The feature that sets this site apart is a glutamate sitting in a run of otherwise hydrophobic residues. It belongs to a cupin domain-containing protein from Leisingera aquaemixtae, and the binder is a nanobody that meets it mainly through CDR3, with help from CDR2 and CDR1. Both chains are numbered sequentially from their first residue.

Target sequence: MPQQGCVEVQNDQFGKEHPWHQHDTDETIVVLNGQLLFYWEGGEAICKSGDVIELPRGVRHGSKASFGDVQYLISFANVDFAR

Starting nanobody: QVQLVESGGGLVQAGGSLRLSCAASESARSMNSFGWFRQAPGPEREFVATIYTGNGNTYYRNSVKGRFTISRDNAKNTVYLQMNNMKPEDTAVYYCAAGSIFIRGKASAYQYWGQGTQVTVSS

Structure prediction before any mutation:
């Protein structure tokens, strides 16, 4: 079985940035409201409500609330959100 | 260098089934997301399905849910797309793609692409 999951809701105000960093865990990010600028060494994307990011451990990345407030979920283990 | 080679395309009658294969080079083992996209005559390449190797999660375009299944054989380093109950609107060139992350429906998450295989569904 994978590690026990932890799911957090993040509410980033317009302009908030989580600059280049990485984690020791795999993450799944689901954008709930607003738009998130998400960037990694392979590129960047604007992620909107309903978009899902699968982010492997060790991948350097960052995010910014470039388009207004954004709300998103972060899962730190294998949790199936899609139903 | 990551290389992806699709096979299994062809002509199939509506309601039929076809299985696509994407043979990946050993360097592709560093990739974390494998997907299928398709391009019909018209403007855009559209997302079909993705498998994320980290946790095995799969994601599908709504119009193919329940008909198509993406899977991966780790030993053969091969990704499959099983296509059942096929419809004329499934006619397209199908592309295998690989990337370091997955973002649902976004081709920009994928760094490497195959040459494509034609799938044609006759009515």
């Amino acid at each position: 079985m994978p590690q026990q999951g932890c799911v957090e809701v993040q509410n980033d105000q317009f302009g908030k940035e989580h600059p280049w960093h990485q984690h020791d865990t795999d993450e799944t990010i689901v954008v709930l409201n607003g738009q998130l600028l998400f960037y990694w060494e392979g590129g960047e994307a604007i992620c909107k409500s309903g978009d899902v990011i699968e982010l492997p451990r060790g991948v350097r990345h960052g995010s910014k609330a470039s388009f207004g407030d954004v709300q998103y979920l972060i899962s730190f283990a294998n949790v199936d959100f899609a139903r | 260098q990551v290389q992806l080679v699709e096979s299994g395309g062809g002509l199939v009658q509506a309601g039929g089934s076809l299985r696509l294969s994407c043979a990946a080079s050993e360097s592709a083992r560093s990739m974390n997301s494998f997907g299928w996209f398709r391009q019909a005559p018209g403007p855009e390449r559209e997302f079909v399905a993705t498998i994320y190797t980290g946790n095995g999660n799969t994601y599908y375009r709504n119009s193919v849910k329940g008909r198509f299944t993406i899977s991966r054989d780790n030993a053969k380093n091969t990704v499959y797309l099983q296509m059942n109950n096929m419809k004329p609107e499934d006619t397209a060139v199908y592309y295998c793609a690989a990337g370091s992350i997955f973002i649902r429906g976004k081709a920009s998450a994928y760094q490497y692409w195959g040459q494509g295989t034609q799938v044609t569904v006759s009515s």

That glutamate is E54 of the target, flanked by V52, I53, L55 and P56. Beside it lies a greasy surface formed by the target's F38, W40, C47 and I53, and farther along is a second acid, D51. The starting binder was modelled as addressing all three features. Its Y52, N57, Y59 and F102 met E54; its I101 and I103 covered the hydrophobic surface; its K106 formed a salt bridge with D51. R104 paired backbone to backbone with the target's V52, and N32 rested on P56.

Structures and outcomes alike were computed: each effect reflects how a prediction model judged the interface, and no experiment has confirmed any of them. Each variant below was built on the running best, which at first was the starting design.

The first variant was F102K. It seemed, by prediction, to bind the target less strongly than the running best. F102, in CDR3, had lain against the target's E54 and shared a backbone-to-backbone hydrogen bond with it. The model could not place K102 reliably, so its new contacts are unknown. Opposite charges might have been expected to attract here; one inference is that another positive charge so near the binder's R104 and K106 was unwelcome. F102 stayed.

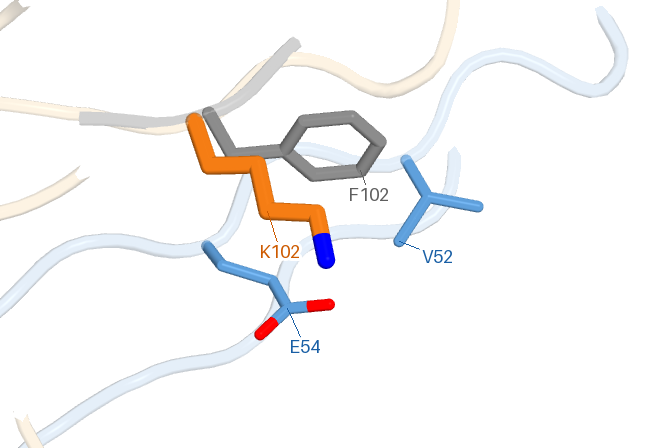
Close-up of F102K near the target's V52 and E54, with the old side chain in gray, the new one in orange and the target's residues in blue. Here and below, any dashes link polar atoms that lie close in one sampled model; some don't hold up in repeat predictions, and the text doesn't count them.

Next came I103A, also in CDR3, with a predicted verdict of destabilizing for binding. I103 had been packed against the target's W40, C47 and I53, in the middle of the hydrophobic surface. Alanine's placement was uncertain, but it is a much smaller side chain, and the likely reason is that it could not fill the same space. The replacement was dropped.

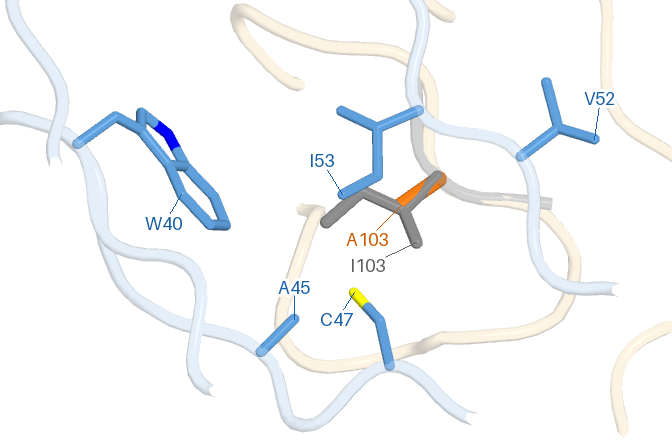
Close-up of I103A with the target's W40, A45, C47, V52 and I53.

The N55T + I103A variant looked, in the model's ranking, like a far worse binder than the running best. N55, in CDR2, had only grazed the target's E54, while I103 held its hydrophobic contacts with W40, C47 and I53. Neither new side chain was positioned with confidence. Lost hydrophobic bulk at 103 probably contributed, as I103A alone had also ranked lower. The pair fell further than that single replacement, so N55T may have added harm, but it was not tested by itself. Neither was kept.

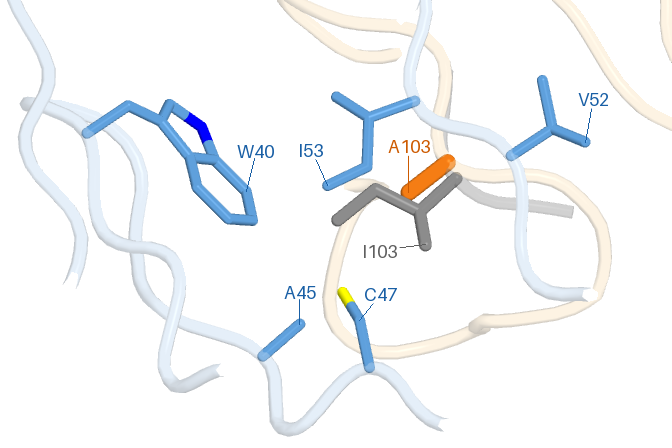
Close-up of I103A, from the paired variant, with the target's W40, A45, C47, V52 and I53.

The binder with M31L + S108D was predicted to bind the target about as avidly as the running best. M31, in CDR1, had no lasting contact with the target, and neither did its leucine replacement. S108, in CDR3, made light contact with the target's W40, E44 and A45, and D108 did the same. With so little changed at the surface, a neutral result is unsurprising. The running best was unchanged.

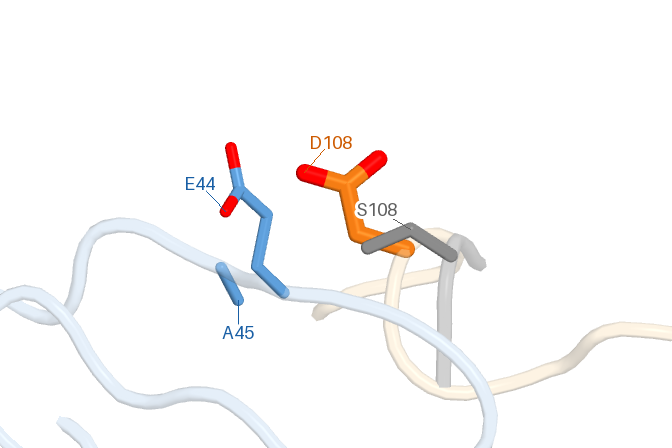
Close-up of S108D with the target's E44 and A45.

For I103L, the annotation was affinity-neutral, again as a prediction. Leucine took over all of isoleucine's packing on the target's W40, C47 and I53. The two side chains are equally hydrophobic in character and similar in size, which probably explains why the exchange made little difference. I103 remained in the running best.

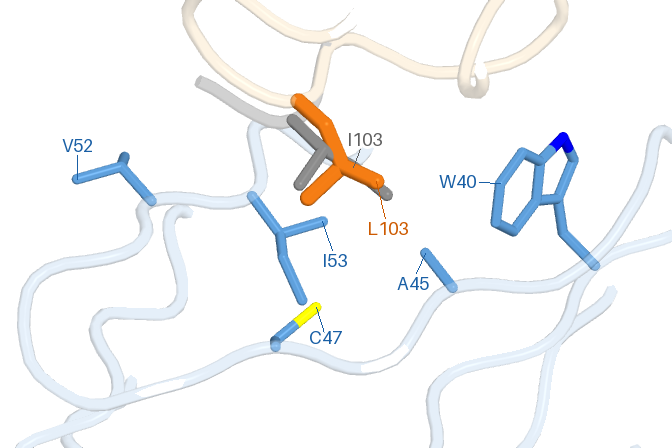
Close-up of I103L with the target's W40, A45, C47, V52 and I53.

The N55L + I101Y variant seemed, in the prediction, to bind the target far less strongly than the running best. N55 had brushed E54, and I101, in CDR3, had packed on the target's F38, W40 and P56. No reliable position emerged for either new side chain. Tyrosine is bulkier and more polar than isoleucine, so it may have suited that greasy surface poorly, but the leucine at 55 could equally have been responsible. Both replacements were set aside.

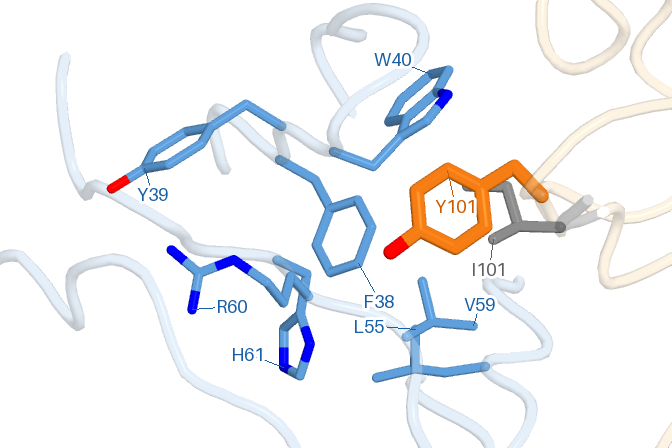
Close-up of I101Y with the target's F38, Y39, W40, L55, V59, R60 and H61.

Y52F + G54S, two replacements in CDR2, received a predicted verdict of neutral for binding. Y52 had packed on the target's E54 and P56; F52 kept the first contact and lost the second. G54 had lightly touched D26, and S54 had no lasting contact. Elsewhere, the binder's A109 gained packing on W40, which may have offset the loss. The running best stood.

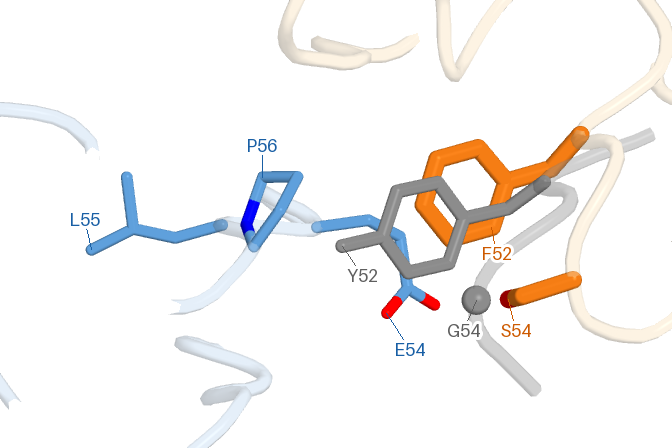
Close-up of Y52F and G54S with the target's E54, L55 and P56.

The Y52T + S108R variant looked like neither a better nor a worse binder than the running best, as far as the model could tell. T52 still packed on E54 but, like phenylalanine before it, no longer on P56. R108 touched the target's W40 and E44 only lightly, much as S108 had. Arginine's positive charge could in principle favor E44, yet with such slight contact it probably had little effect. Neither replacement was carried forward.

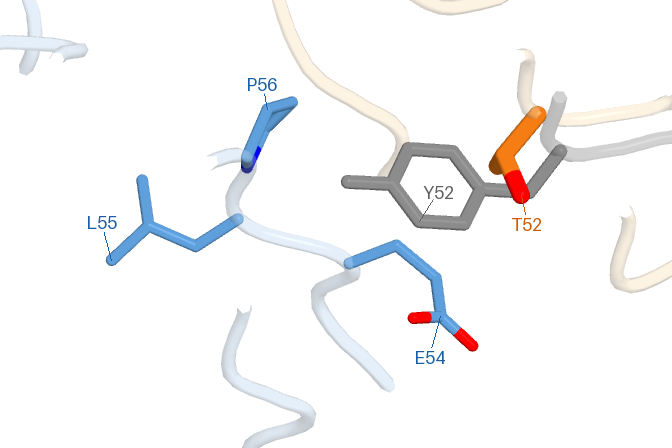
Close-up of Y52T with the target's E54, L55 and P56.

The binder with N57F, a CDR2 replacement, was expected to bind the target about as avidly as the running best. N57 had hydrogen-bonded to the target's E54; F57 settled on nothing. The binder's Y59 also lost its hydrogen bond and packing to E54. On contacts alone this should have cost something, and nothing in the modelled interface explains why it did not. N57 was retained.

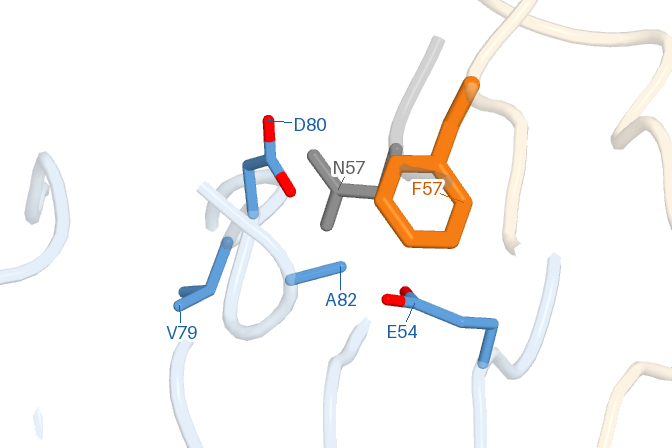
Close-up of N57F with the target's E54, V79, D80 and A82.

Y52V + I103K carried the predicted annotation of strongly affinity-reducing. Y52 had packed on E54 and P56, and I103 on W40, C47 and I53; the model was unsure where either replacement went. Lysine is the likelier culprit, since it brings a positive charge to a hydrophobic patch, whereas Y52 had already been exchanged within two other pairs without predicted loss. Still, the two replacements were never separated. Both were discarded.

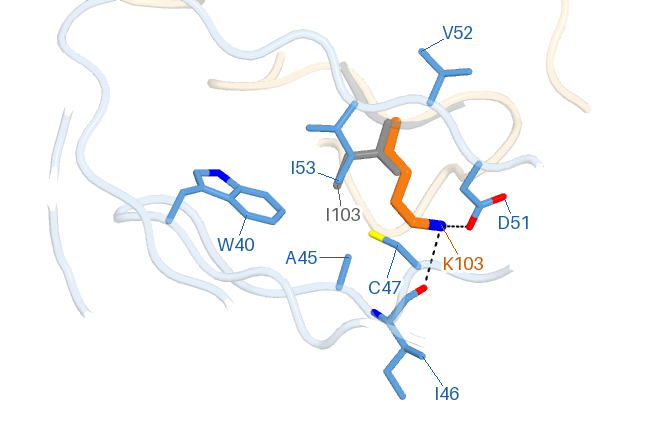
Close-up of I103K with the target's W40, A45, I46, C47, D51, V52 and I53.

The I101T variant seemed, by computation, to bind the target about as strongly as the running best, though in a shifted pose. T101 kept only a light touch on the target's W40, where I101 had packed on F38, W40 and P56. The binder's N32 and Y52 also came away from P56. In exchange, its F102 left E54 and packed on W40, P56 and V59. That large aromatic side chain probably made up for the hydrophobic contact lost at 101. I101 was kept.

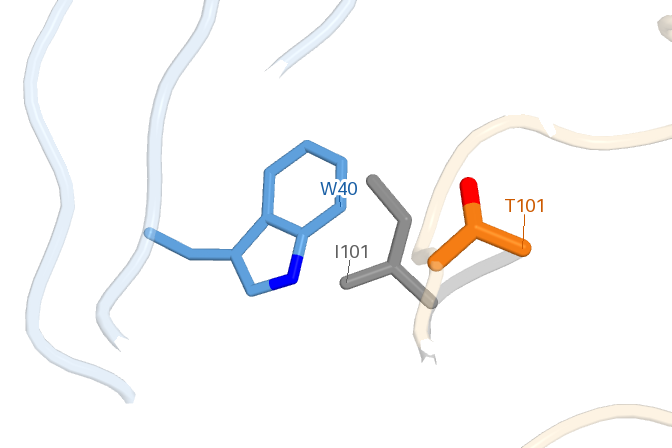
Close-up of I101T near the target's W40, with the old binder laid onto the new pose.

F102L then returned to the CDR3 position beside E54, and its predicted verdict was strongly stabilizing for binding. L102 preserved both the backbone-to-backbone hydrogen bond and the packing on the target's E54. The binder's R104 gained a salt bridge with E54, while Y59 lost its hydrogen bond and packing there. Leucine is smaller than phenylalanine, which may have given the arginine room to reach the glutamate. F102L was carried forward and became the running best.

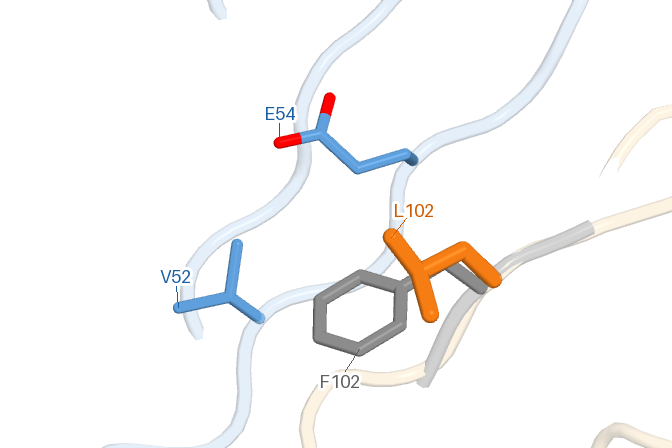
Close-up of F102L with the target's V52 and E54.

On that background, the L102N + S108E variant looked like a better binder than the running best, according to the model. N102 kept the backbone-to-backbone bond with E54 and added a hydrogen bond from its side chain, in place of leucine's packing. E108 packed on the target's A45, which S108 had only skimmed. The binder's Y59 also recovered its hydrogen bond and packing on E54. A polar side chain facing a charged one is a sensible partner, but the credit cannot be divided between the two replacements. Both were carried forward.

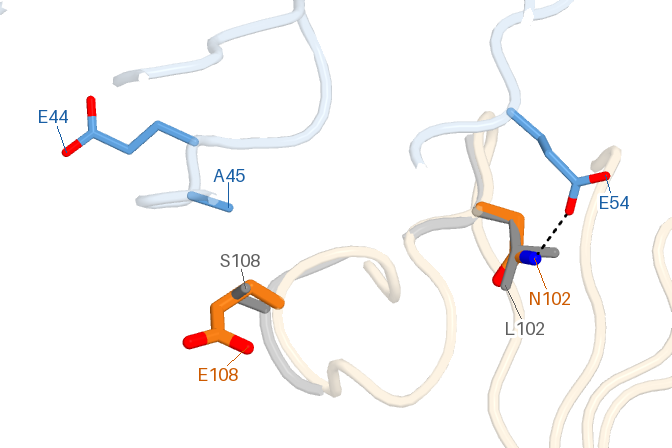
Close-up of L102N and S108E with the target's E44, A45 and E54.

The binder with Y59W + I101P was predicted to bind the target far less avidly than the running best. Y59 had hydrogen-bonded to and packed on E54; W59 only skimmed it. P101 still packed on the target's F38 and W40, but swapped P56 for I53 and L55. Next to it, the binder's S100 exchanged its hydrogen bond to W40 for one made by its backbone, and R104 lost its salt bridge with E54. Losing that pairing of opposite charges probably hurt, whichever replacement caused it. Neither was kept.

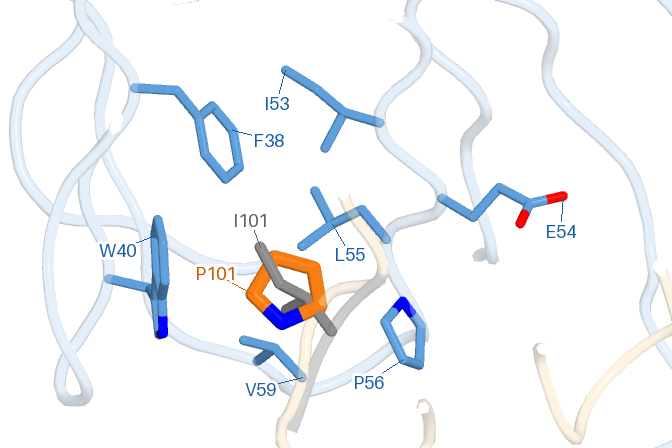
Close-up of I101P with the target's F38, W40, I53, E54, L55, P56 and V59.

For Y59K + E108W, the predicted annotation was strongly affinity-reducing. Y59 had been bonded to and packed on the target's E54, and E108 had packed on A45. Neither new side chain could be located with confidence. Lysine has the charge to attract E54 but no aromatic ring to lay against it, which may have mattered; the bulky tryptophan at 108 is an equally open suspect. The running best kept Y59 and E108.

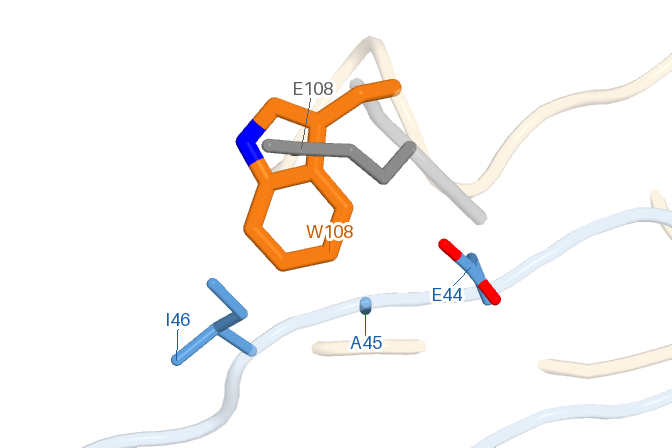
Close-up of E108W with the target's E44, A45 and I46.

The G54V + S100T variant seemed, in the model's estimate, to bind the target more strongly than the running best. G54, in CDR2, had no lasting contact, whereas V54 packed on the target's P56. In CDR3, S100 had hydrogen-bonded to W40, but T100 only grazed W40, P56 and V59. The binder's K106 also lost its packing on D51, though not its salt bridge. The new hydrophobic contact at 54 is the plausible source of the gain, but no variant isolated it. Both replacements joined the running best.

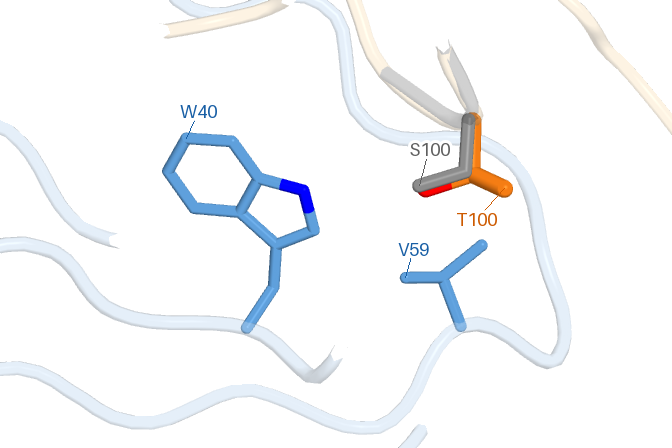
Close-up of S100T with the target's W40 and V59.

R104A, a single CDR3 replacement, had a predicted verdict of destabilizing for binding. R104 had paired backbone to backbone with the target's V52, packed on it, and formed the salt bridge with E54. A104 merely grazed V52. The binder's N55 and N57 gained hydrogen bonds to E54, and Y52 picked up L55, but Y52, V54 and I101 all lost P56. Removing the positive charge opposite E54 is the simplest explanation, and the new hydrogen bonds evidently did not compensate. R104 stayed.

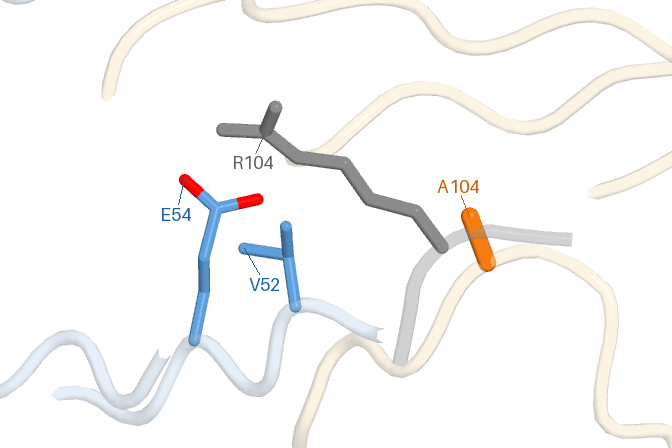
Close-up of R104A with the target's V52 and E54.

The V54F + K106H variant looked, on prediction, like a far worse binder than the running best. V54 had packed on P56; F54 turned to the target's D26 instead. K106 had held a salt bridge with D51, which H106 replaced with a hydrogen bond and packing. Histidine is usually only weakly charged near neutral pH, so it probably answered the aspartate less well, though the phenylalanine may share the blame. Both replacements were rejected.

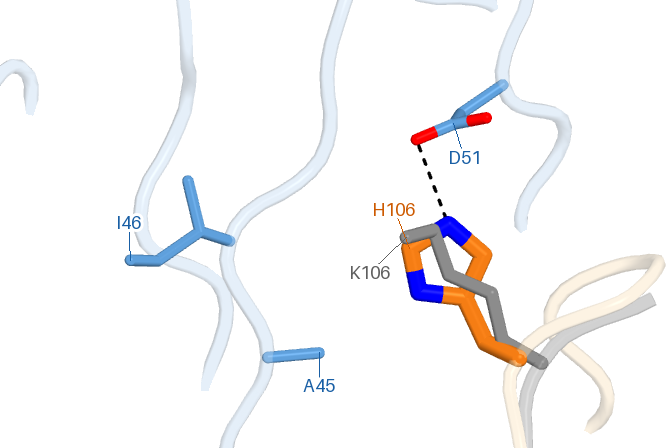
Close-up of K106H with the target's A45, I46 and D51.

The best design overall was therefore the variant that took in G54V + S100T. Relative to the start it carries G54V, S100T, F102N and S108E, and it was predicted to be a far better binder than the starting nanobody.

Final nanobody: QVQLVESGGGLVQAGGSLRLSCAASESARSMNSFGWFRQAPGPEREFVATIYTVNGNTYYRNSVKGRFTISRDNAKNTVYLQMNNMKPEDTAVYYCAAGTINIRGKAEAYQYWGQGTQVTVSS

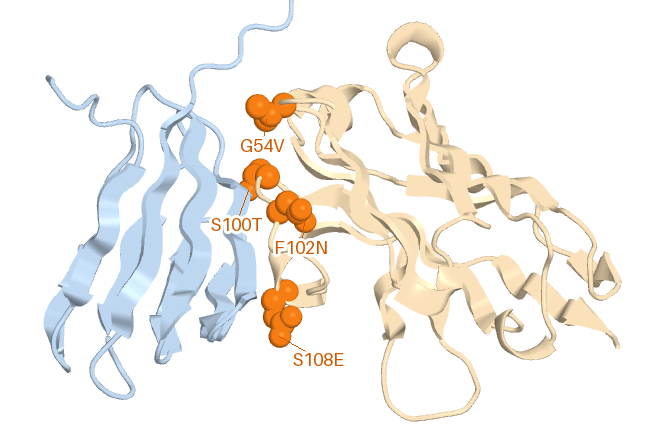
The whole final complex, with the target in pale blue, the binder in pale orange and the side chains that differ from the start shown as orange spheres.

What this target appears to want from a binder is an answer to E54 first. The predictions favor an arginine at 104, where alanine ranked lower on its own. Beside it, position 102 favored a side chain that was neither aromatic nor positively charged: leucine was a large predicted gain over phenylalanine, lysine a loss. Asparagine, which added a hydrogen bond to E54, also did well, though only in company with S108E. Y59 is best left as tyrosine for now, since both pairs that replaced it ranked far lower. That case is unproven, because each pair had a second change and N57F cost Y59 its contacts without a predicted penalty.

The hydrophobic surface around the target's W40, C47 and I53 wants a medium-sized greasy side chain at 103. Isoleucine and leucine served equally well, alanine was too small, and lysine is best avoided. Position 101 is less clear: isoleucine packs well there, and threonine was tolerated only with a shifted pose, while tyrosine and proline appeared in pairs that ranked far lower.

At 106, lysine suits D51, and histidine is a doubtful substitute. At 54, valine against P56 looks favorable and phenylalanine risky, but each was tested only alongside another change. Y52 tolerated phenylalanine and threonine, so it offers some freedom. Position 108 accepted small or charged side chains, with tryptophan suspect. N55 is better left alone until a single replacement there has been examined, as both pairs that altered it fell far behind.